Engineer: The target is the flagellar assembly factor FliW from Helicobacter: MKGEKFIVKSHILGFEDVSEVELAEIDDGALAFLSMVGRDAELLLINPYKVREYSFEVPAGIQALLDMKADSKVKVFCVFVREKQTEIRINFLAPIILNYDNHTLAQVILTAKDYPNFGVAESIKDYIKE

The starting nanobody, numbered sequentially along its chain, is: EVQLVESGGGVVQPGGSLRLSCAASGFTISDSNMYWYRQAAGIERELIASITFDGSIYYVDSVKGRFTISRDNSENTMYLQMNSLRAEDTGLYYCAREPALVLNSGGIYISGIMYWGQGTLVTVSS

Predicted structure:
Amino acid sequence: MKGEKFIVKSHILGFEDVSEVELAEIDDGALAFLSMVGRDAELLLINPYKVREYSFEVPAGIQALLDMKADSKVKVFCVFVREKQTEIRINFLAPIILNYDNHTLAQVILTAKDYPNFGVAESIKDYIKE
Amino acid sequence: EVQLVESGGGVVQPGGSLRLSCAASGFTISDSNMYWYRQAAGIERELIASITFDGSIYYVDSVKGRFTISRDNSENTMYLQMNSLRAEDTGLYYCAREPALVLNSGGIYISGIMYWGQGTLVTVSS
Repeated sequence: MKGEKFIVKSHILGFEDVSEVELAEIDDGALAFLSMVGRDAELLLINPYKVREYSFEVPAGIQALLDMKADSKVKVFCVFVREKQTEIRINFLAPIILNYDNHTLAQVILTAKDYPNFGVAESIKDYIKE
Repeated sequence: EVQLVESGGGVVQPGGSLRLSCAASGFTISDSNMYWYRQAAGIERELIASITFDGSIYYVDSVKGRFTISRDNSENTMYLQMNSLRAEDTGLYYCAREPALVLNSGGIYISGIMYWGQGTLVTVSS
């Protein structure tokens, strides 16, 4: 699967030695693979806006690292893991921002104090309408 | 909700010192660029000092060498140490946080307003 390359400007949790990644979107951007260049590893990403109400302020440091402006072309994903065959857990406190204008990426660490309705391992079942 | 509360103002003789505090709540102060402004009677607010998220500091020429901005991230508080005070330093002192970029389902928005405290009065008088 061929991905688009991005330069990491704020370390990805668990992959602090990785400075370059490849992003491959699937399902019309609802999901993505994030491949760690130089490591045999991938992260699974989900578009949080397709899951729940989701809004956050960009820390000034992240805005500076990404050279982010109000008219920047950006996308946001959250990391998820599959626990057992049917359980998907999403980290809403650590969104990944991609700036497509300059191909930079940062993972943002949000605090639960500032975002008490976000969790680090929320079940997708809490947001699925049956 | 974002709130800023200034304190530490008062009446002081020329040459004296005061330490102003700006206690922040509803956001993490180290995630923001923070500012001190002052307003003398009949004048628009003027920027006097700033500290950016990365710790970079700016002062206007009229206070440089006399005022020191700092912050304590563990207390979520910004400070302004004012030494060698002069009559022209008299005024209402405000701390401020600039608007942030917000990401939501509609894209990127600016939060819309500069956040201000209520101000703390500094009077330099003999």

Analyst: All structures and binding outcomes here come from a model, and none is a measurement.

Engineer: What does L103W, in the binder's CDR3, do?

Analyst: It is predicted to be strongly deleterious. In the parent sequence, L103 nestles against target F56, V58, M68 and I97, while its backbone hydrogen-bonds to target Y49 and F56. With tryptophan, the model finds no reliable way to place the binder. A plausible reading is that the large, rigid ring does not fit a hydrophobic site that suits leucine.

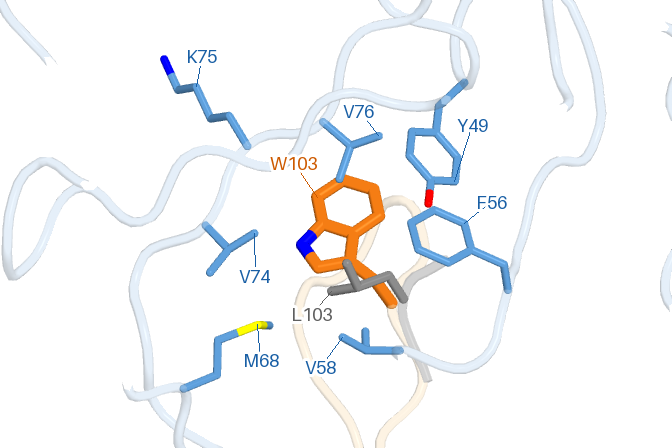
Binder mutation L103W, with the old side chain in gray, the new one in orange, and target residues including Y49, F56, V58 and M68 in blue. Throughout, dashed lines are the polar contacts of just the one model drawn; the text counts only contacts that most of the models share.

Engineer: How about D31P+N104K, in CDR1 and CDR3?

Analyst: The pair is predicted to be deleterious. Binder D31 rests against target P59 and makes a backbone hydrogen bond with target A60, whereas proline only grazes A60 and G61. Binder K104 keeps the contact that asparagine has with target S55. Proline lacks an amide hydrogen and restricts the loop, which could explain the lost bond, but neither mutation is tested alone.

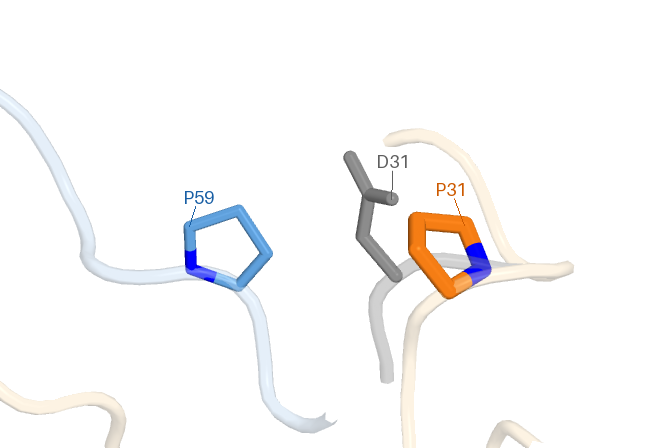
Binder mutation D31P beside target P59.

Engineer: What happens with F53I+L103R, in CDR2 and CDR3?

Analyst: This design is predicted to be strongly deleterious, and it has no dependable bound arrangement. Binder F53 normally lies against A60, G61 and A64 on a target helix. Isoleucine removes that flat ring, while arginine at binder position 103 brings a charge to a hydrophobic site. Either or both could be responsible.

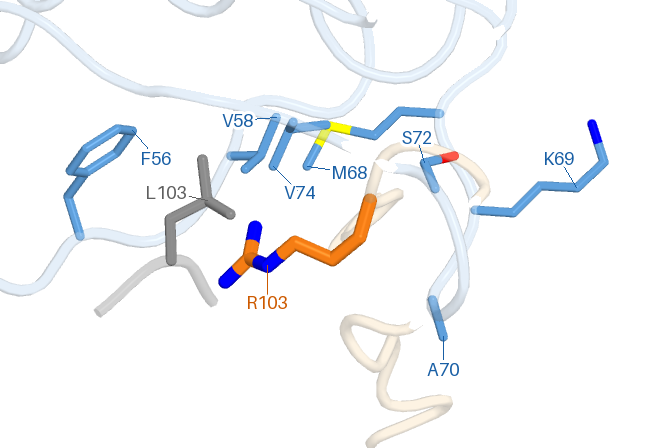
Binder mutation L103R, overlaid on the parent's pose, with target residues including F56, V58, M68 and V74.

Engineer: And F27V+R97L, in CDR1 and CDR3?

Analyst: A strongly deleterious effect is predicted. In the parent sequence, binder F27 only brushes target D114, but binder R97 forms a salt bridge with target E57. Leucine cannot supply that charge, which is the likelier cause, although F27 might also support the shape of CDR1. The modelled complex is too uncertain to show new contacts.

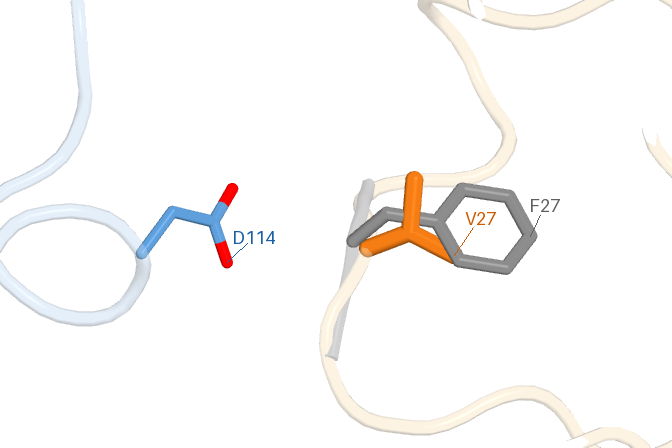
Binder mutation F27V, superimposed on the parent's pose, near target D114.

Engineer: How does A100H in CDR3 fare?

Analyst: It is predicted to be highly deleterious. The small methyl group of binder A100 sits against target E57, and with histidine the binder has no well-defined placement. The polar, rigid ring may be a poor match for the space beside that target loop.

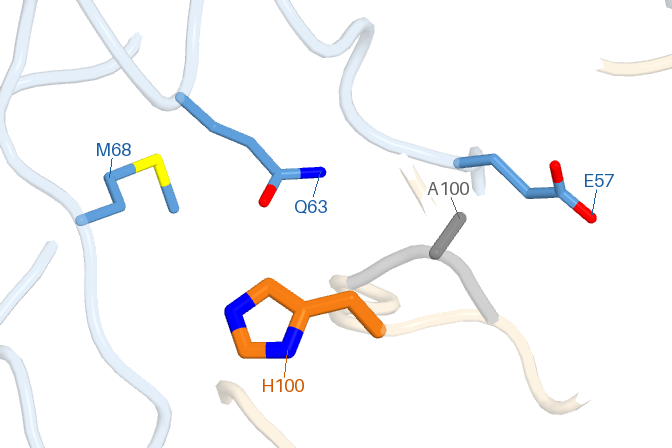
Binder mutation A100H with target E57, Q63 and M68.

Engineer: What about F27L+L101Y, in CDR1 and CDR3?

Analyst: Together they are predicted to be deleterious. Binder L101 touches target V58 and Q63 and shares a backbone hydrogen bond with V58. Tyrosine keeps these, reaches target M68, K69 and A70, and hydrogen-bonds to the A70 backbone. Binder L27 skims target D114 just as phenylalanine does. The added contacts do not explain the decline, and the effects of the mutations cannot be separated.

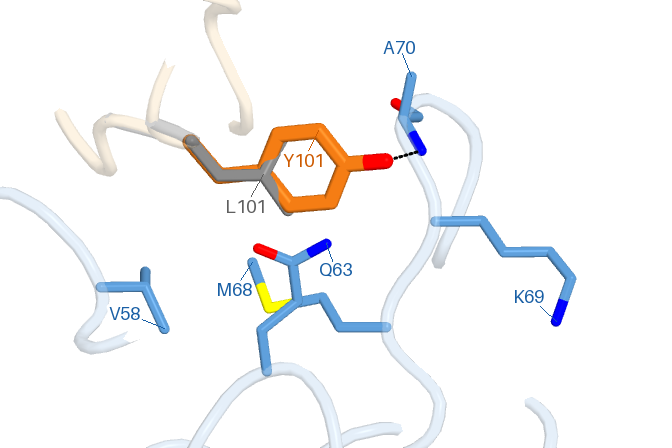
Binder mutation L101Y among target V58, Q63, M68, K69 and A70.

Engineer: What does I108F do in CDR3?

Analyst: That mutation is predicted to be deleterious. Binder I108 lies against target M68, A70, S72 and V74. Phenylalanine keeps most of this patch but trades M68 for K69. Both side chains are hydrophobic, so the ring's size or shape may be the difficulty.

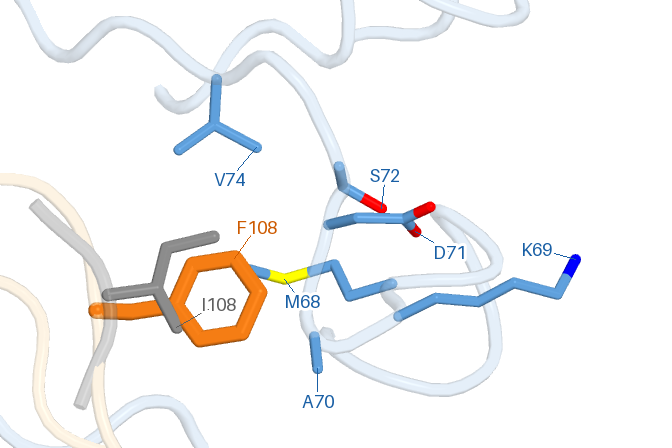
Binder mutation I108F with target M68, K69, A70, D71, S72 and V74.

Engineer: And L103K?

Analyst: Lysine there is predicted to be strongly deleterious. No credible complex emerges to replace the packing of binder L103 against target F56, V58, M68 and I97. Lysine is flexible and has a hydrocarbon stem, but burying its charged tip among those residues is probably costly.

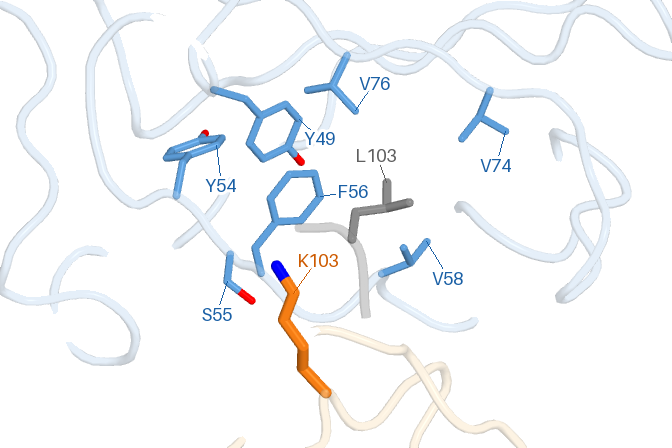
Binder mutation L103K, overlaid on the parent's pose, with target residues including Y49, F56, V58 and V76.

Engineer: How does A100L compare with the parent sequence?

Analyst: It is predicted to be beneficial. Binder L100 keeps alanine's contact with target E57 and extends to A60 on the target helix, although binder I108 loses touch with target M68. The extra nonpolar packing probably accounts for the gain. Since histidine does poorly here, shape and polarity seem to matter more than size alone. A100L becomes part of the parent sequence.

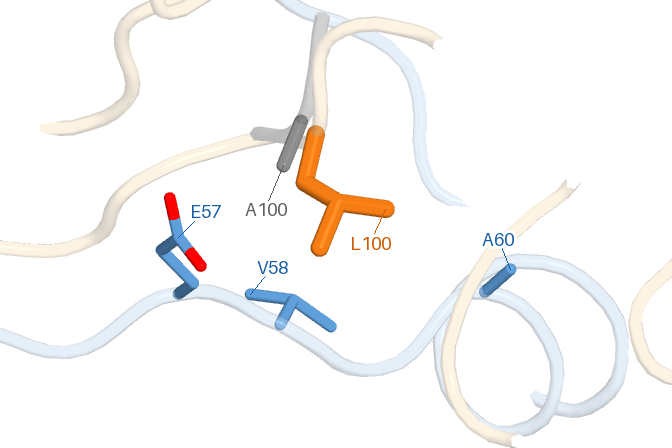
Binder mutation A100L with target E57, V58 and A60.

Engineer: On that background, what does F53M+L101W give?

Analyst: The design is predicted to be strongly deleterious, with no trustworthy bound structure. In the parent sequence, binder F53 covers target A60, G61 and A64, and binder L101 meets target V58, Q63, M68 and K69. Methionine gives up the aromatic face and tryptophan may crowd its neighbours, but the share of each is unknown.

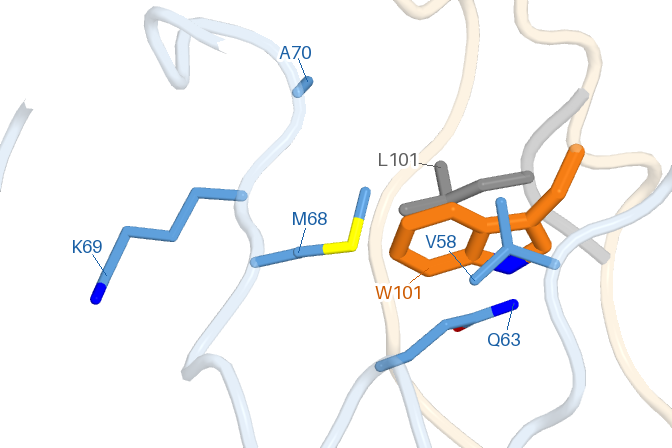
Binder mutation L101W with target V58, Q63, M68, K69 and A70.

Engineer: What is the result for L103N?

Analyst: It is predicted to be severely deleterious, and the model cannot settle on a complex. Asparagine is uncharged and close to leucine in size, so this suggests that the site around target F56, V58, M68 and I97 needs a nonpolar surface. An amide there would probably shed water without finding good hydrogen-bond partners.

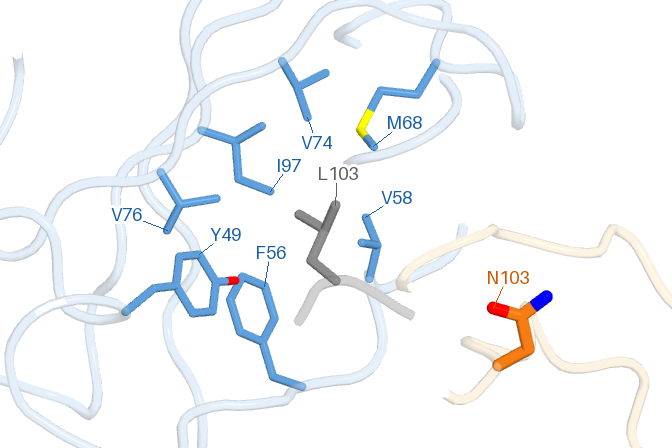
Binder mutation L103N, placed on the parent's pose, with target residues including F56, V58, M68 and I97.

Engineer: What about S105G in CDR3?

Analyst: This one is predicted to be neutral. Binder S105 leans on target Y49, and glycine leaves only a faint contact. The serine side chain therefore seems to contribute little. The parent sequence keeps S105.

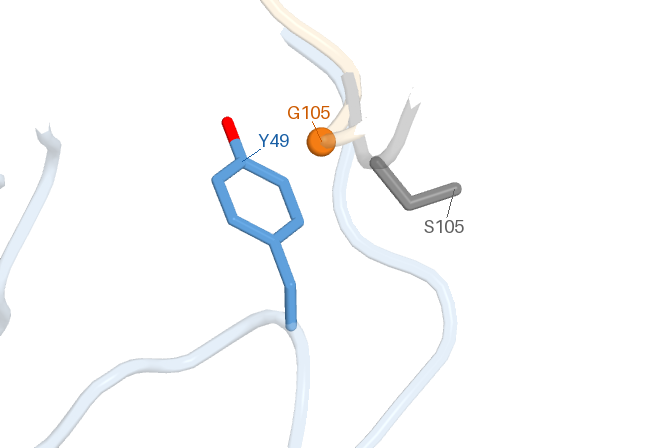
Binder mutation S105G beside target Y49.

Engineer: How does T52K+I108V, in CDR2 and CDR3, turn out?

Analyst: The combination is predicted to be beneficial. Binder position 52 makes no lasting contact with the target as either threonine or lysine. At binder position 108, the shorter valine stays against target A70 and V74 and lets go of S72. These contacts offer no clear explanation, and neither mutation can be credited alone. Both join A100L in the parent sequence.

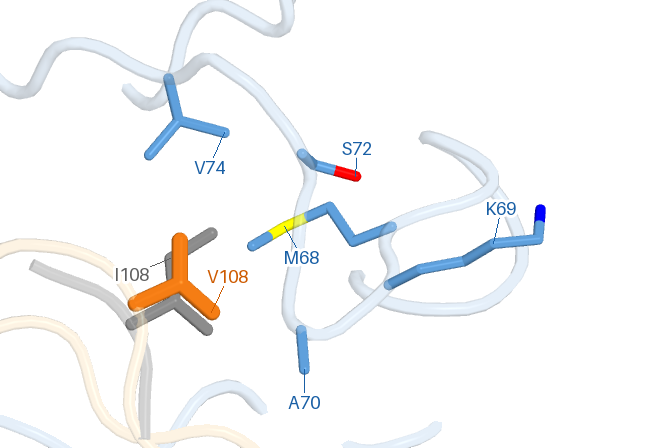
Binder mutation I108V with target M68, K69, A70, S72 and V74.

Engineer: And L103D?

Analyst: Aspartate is predicted to be strongly deleterious. Binder L103 is surrounded in this parent sequence by target F56, V58, M68, V76 and I97, and the mutant has no reliable placement. Burying a carboxylate there is probably expensive, consistent with the other charged and polar replacements.

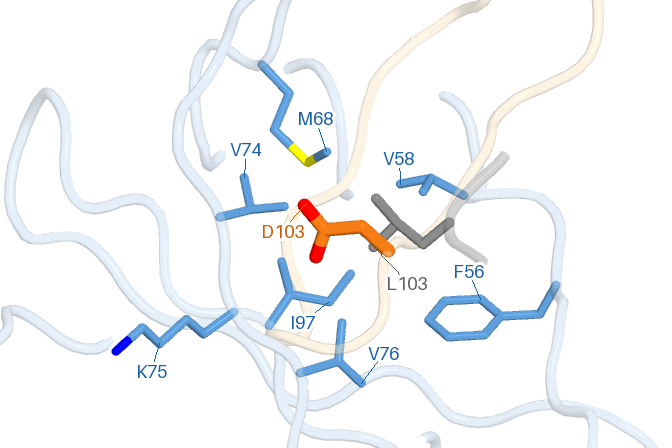
Binder mutation L103D, overlaid on the parent's pose, with target residues including F56, V58, M68, V76 and I97.

Engineer: What does Y109V in CDR3 do?

Analyst: It is predicted to be beneficial. Binder Y109 has no persistent target contact, whereas valine packs against target M68, A70 and V74. Binder L103 changes too: its backbone hydrogen bond to target Y49 gives way to one with S55, and it loses contact with target V58 and M68. The loop appears to rearrange so that a compact hydrophobic side chain at 109 can occupy this patch. Y109V is carried forward.

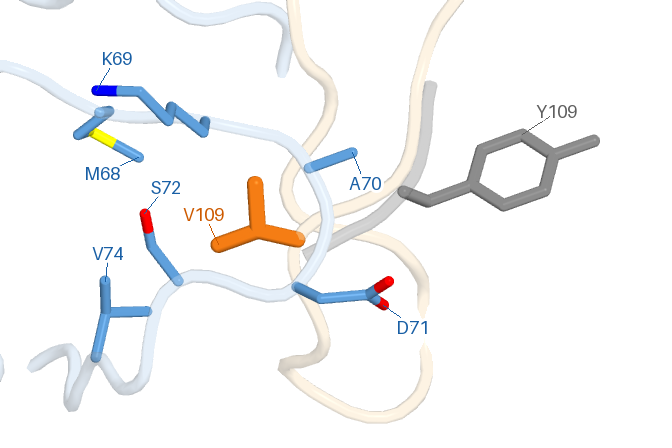
Binder mutation Y109V, with the old binder laid onto the new pose, near target residues including M68, A70 and V74.

Engineer: What happens with G26N+T28H in CDR1?

Analyst: The pair is predicted to be deleterious. Binder T28 hydrogen-bonds to target D114 through both backbone and side chain. Histidine keeps a side-chain bond and touches target T111, but the backbone bond disappears. Binder position 26 stays at the fringe of D114, while binder L103 gains contact with target V58 and I97. The lost bond or the loss of glycine's flexibility may outweigh the additions, though this design cannot say which.

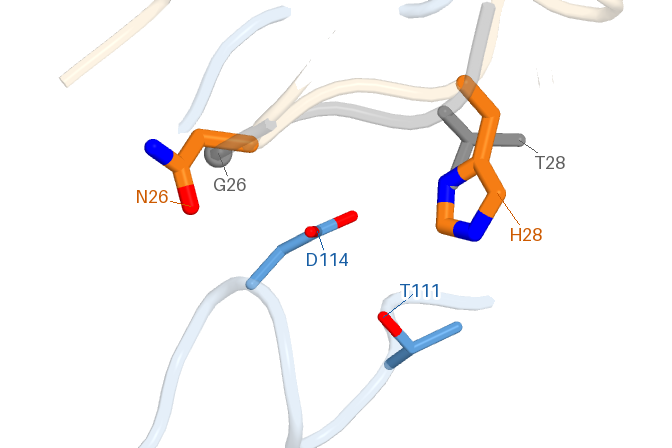
Binder mutations G26N+T28H with target T111 and D114.

Engineer: How about F53L?

Analyst: A strongly deleterious outcome is predicted, with no convincing bound arrangement. This design isolates binder position 53, where phenylalanine lies over target A60, G61 and A64. Such small residues leave a flat stretch of helix, which an aromatic ring probably covers better than a branched side chain does. That also fits the designs containing F53I and F53M.

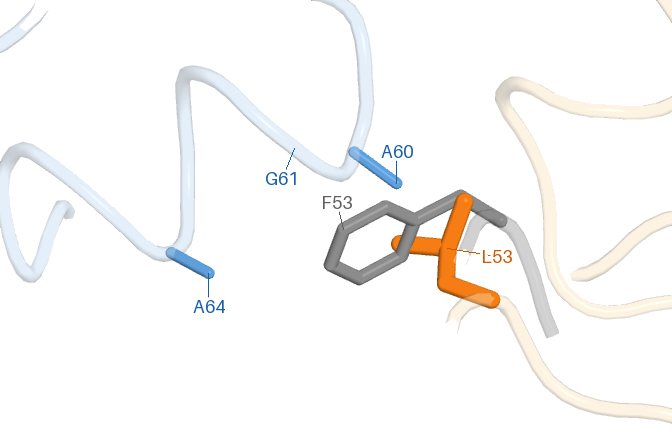
Binder mutation F53L with target A60, G61 and A64.

Engineer: What does I110F in CDR3 give?

Analyst: It is predicted to be deleterious. Binder I110 hardly reaches target A70, while phenylalanine settles against it. Binder L103 also regains its backbone bond to target Y49 and its packing with V58 and M68. The ring may push the loop back toward its arrangement before Y109V, but the contacts alone do not account for the loss.

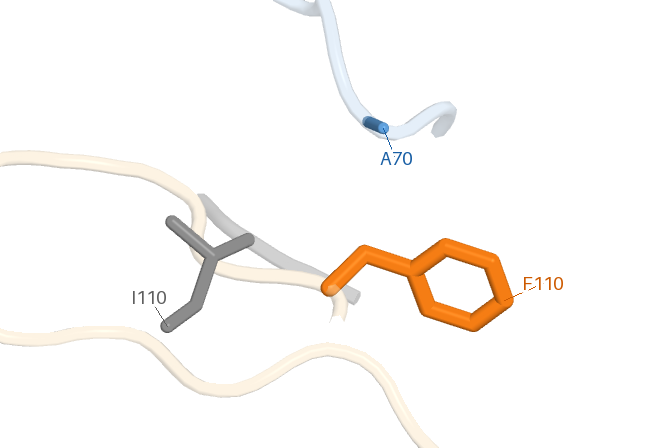
Binder mutation I110F beside target A70.

Engineer: Which design is best overall?

Analyst: It is T52K+A100L+I108V+Y109V, which is predicted to be far better than the start and has a confidently modelled interface. Its sequence is: EVQLVESGGGVVQPGGSLRLSCAASGFTISDSNMYWYRQAAGIERELIASIKFDGSIYYVDSVKGRFTISRDNSENTMYLQMNSLRAEDTGLYYCAREPLLVLNSGGVVISGIMYWGQGTLVTVSS

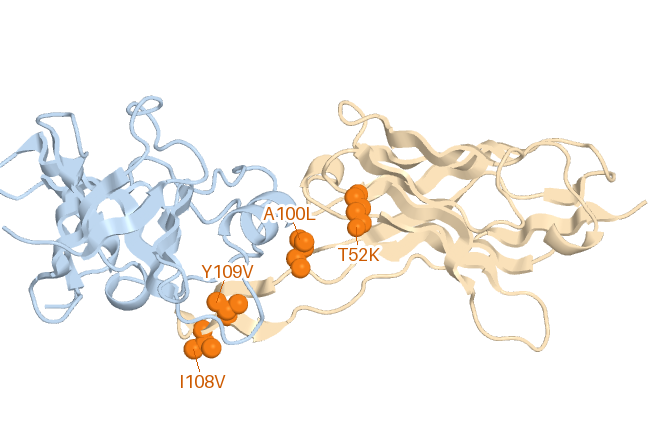
The whole final complex, with the target in pale blue, the binder in pale orange and the side chains that differ from the start as orange spheres.

Engineer: What does this target want from a binder?

Analyst: The predictions favor a CDR3 that pairs its backbone with the target loop from S55 to V58, through binder L101 and L103, and presents aliphatic side chains around it. Leucine at 103, against target F56, is preferred over every replacement tried. Leucine at 100 reaches target E57 and A60, and valine at 109 covers target M68, A70 and V74. Outside CDR3, the target helix at A60, G61 and A64 favors the ring of binder F53.

The best design also keeps binder R97 paired with target E57, the D31 backbone bonded to target A60, and T28 bonded to target D114. Support for these residues, as for L101, K52 and V108, comes only from paired mutations.

The predictions argue against charged, polar or very bulky residues at binder position 103, histidine at 100, leucine at 53, and phenylalanine at 108 or 110. Larger rings can add contacts and still leave a design predicted to bind less well, so a side chain's fit appears to matter more than how much of the target it touches.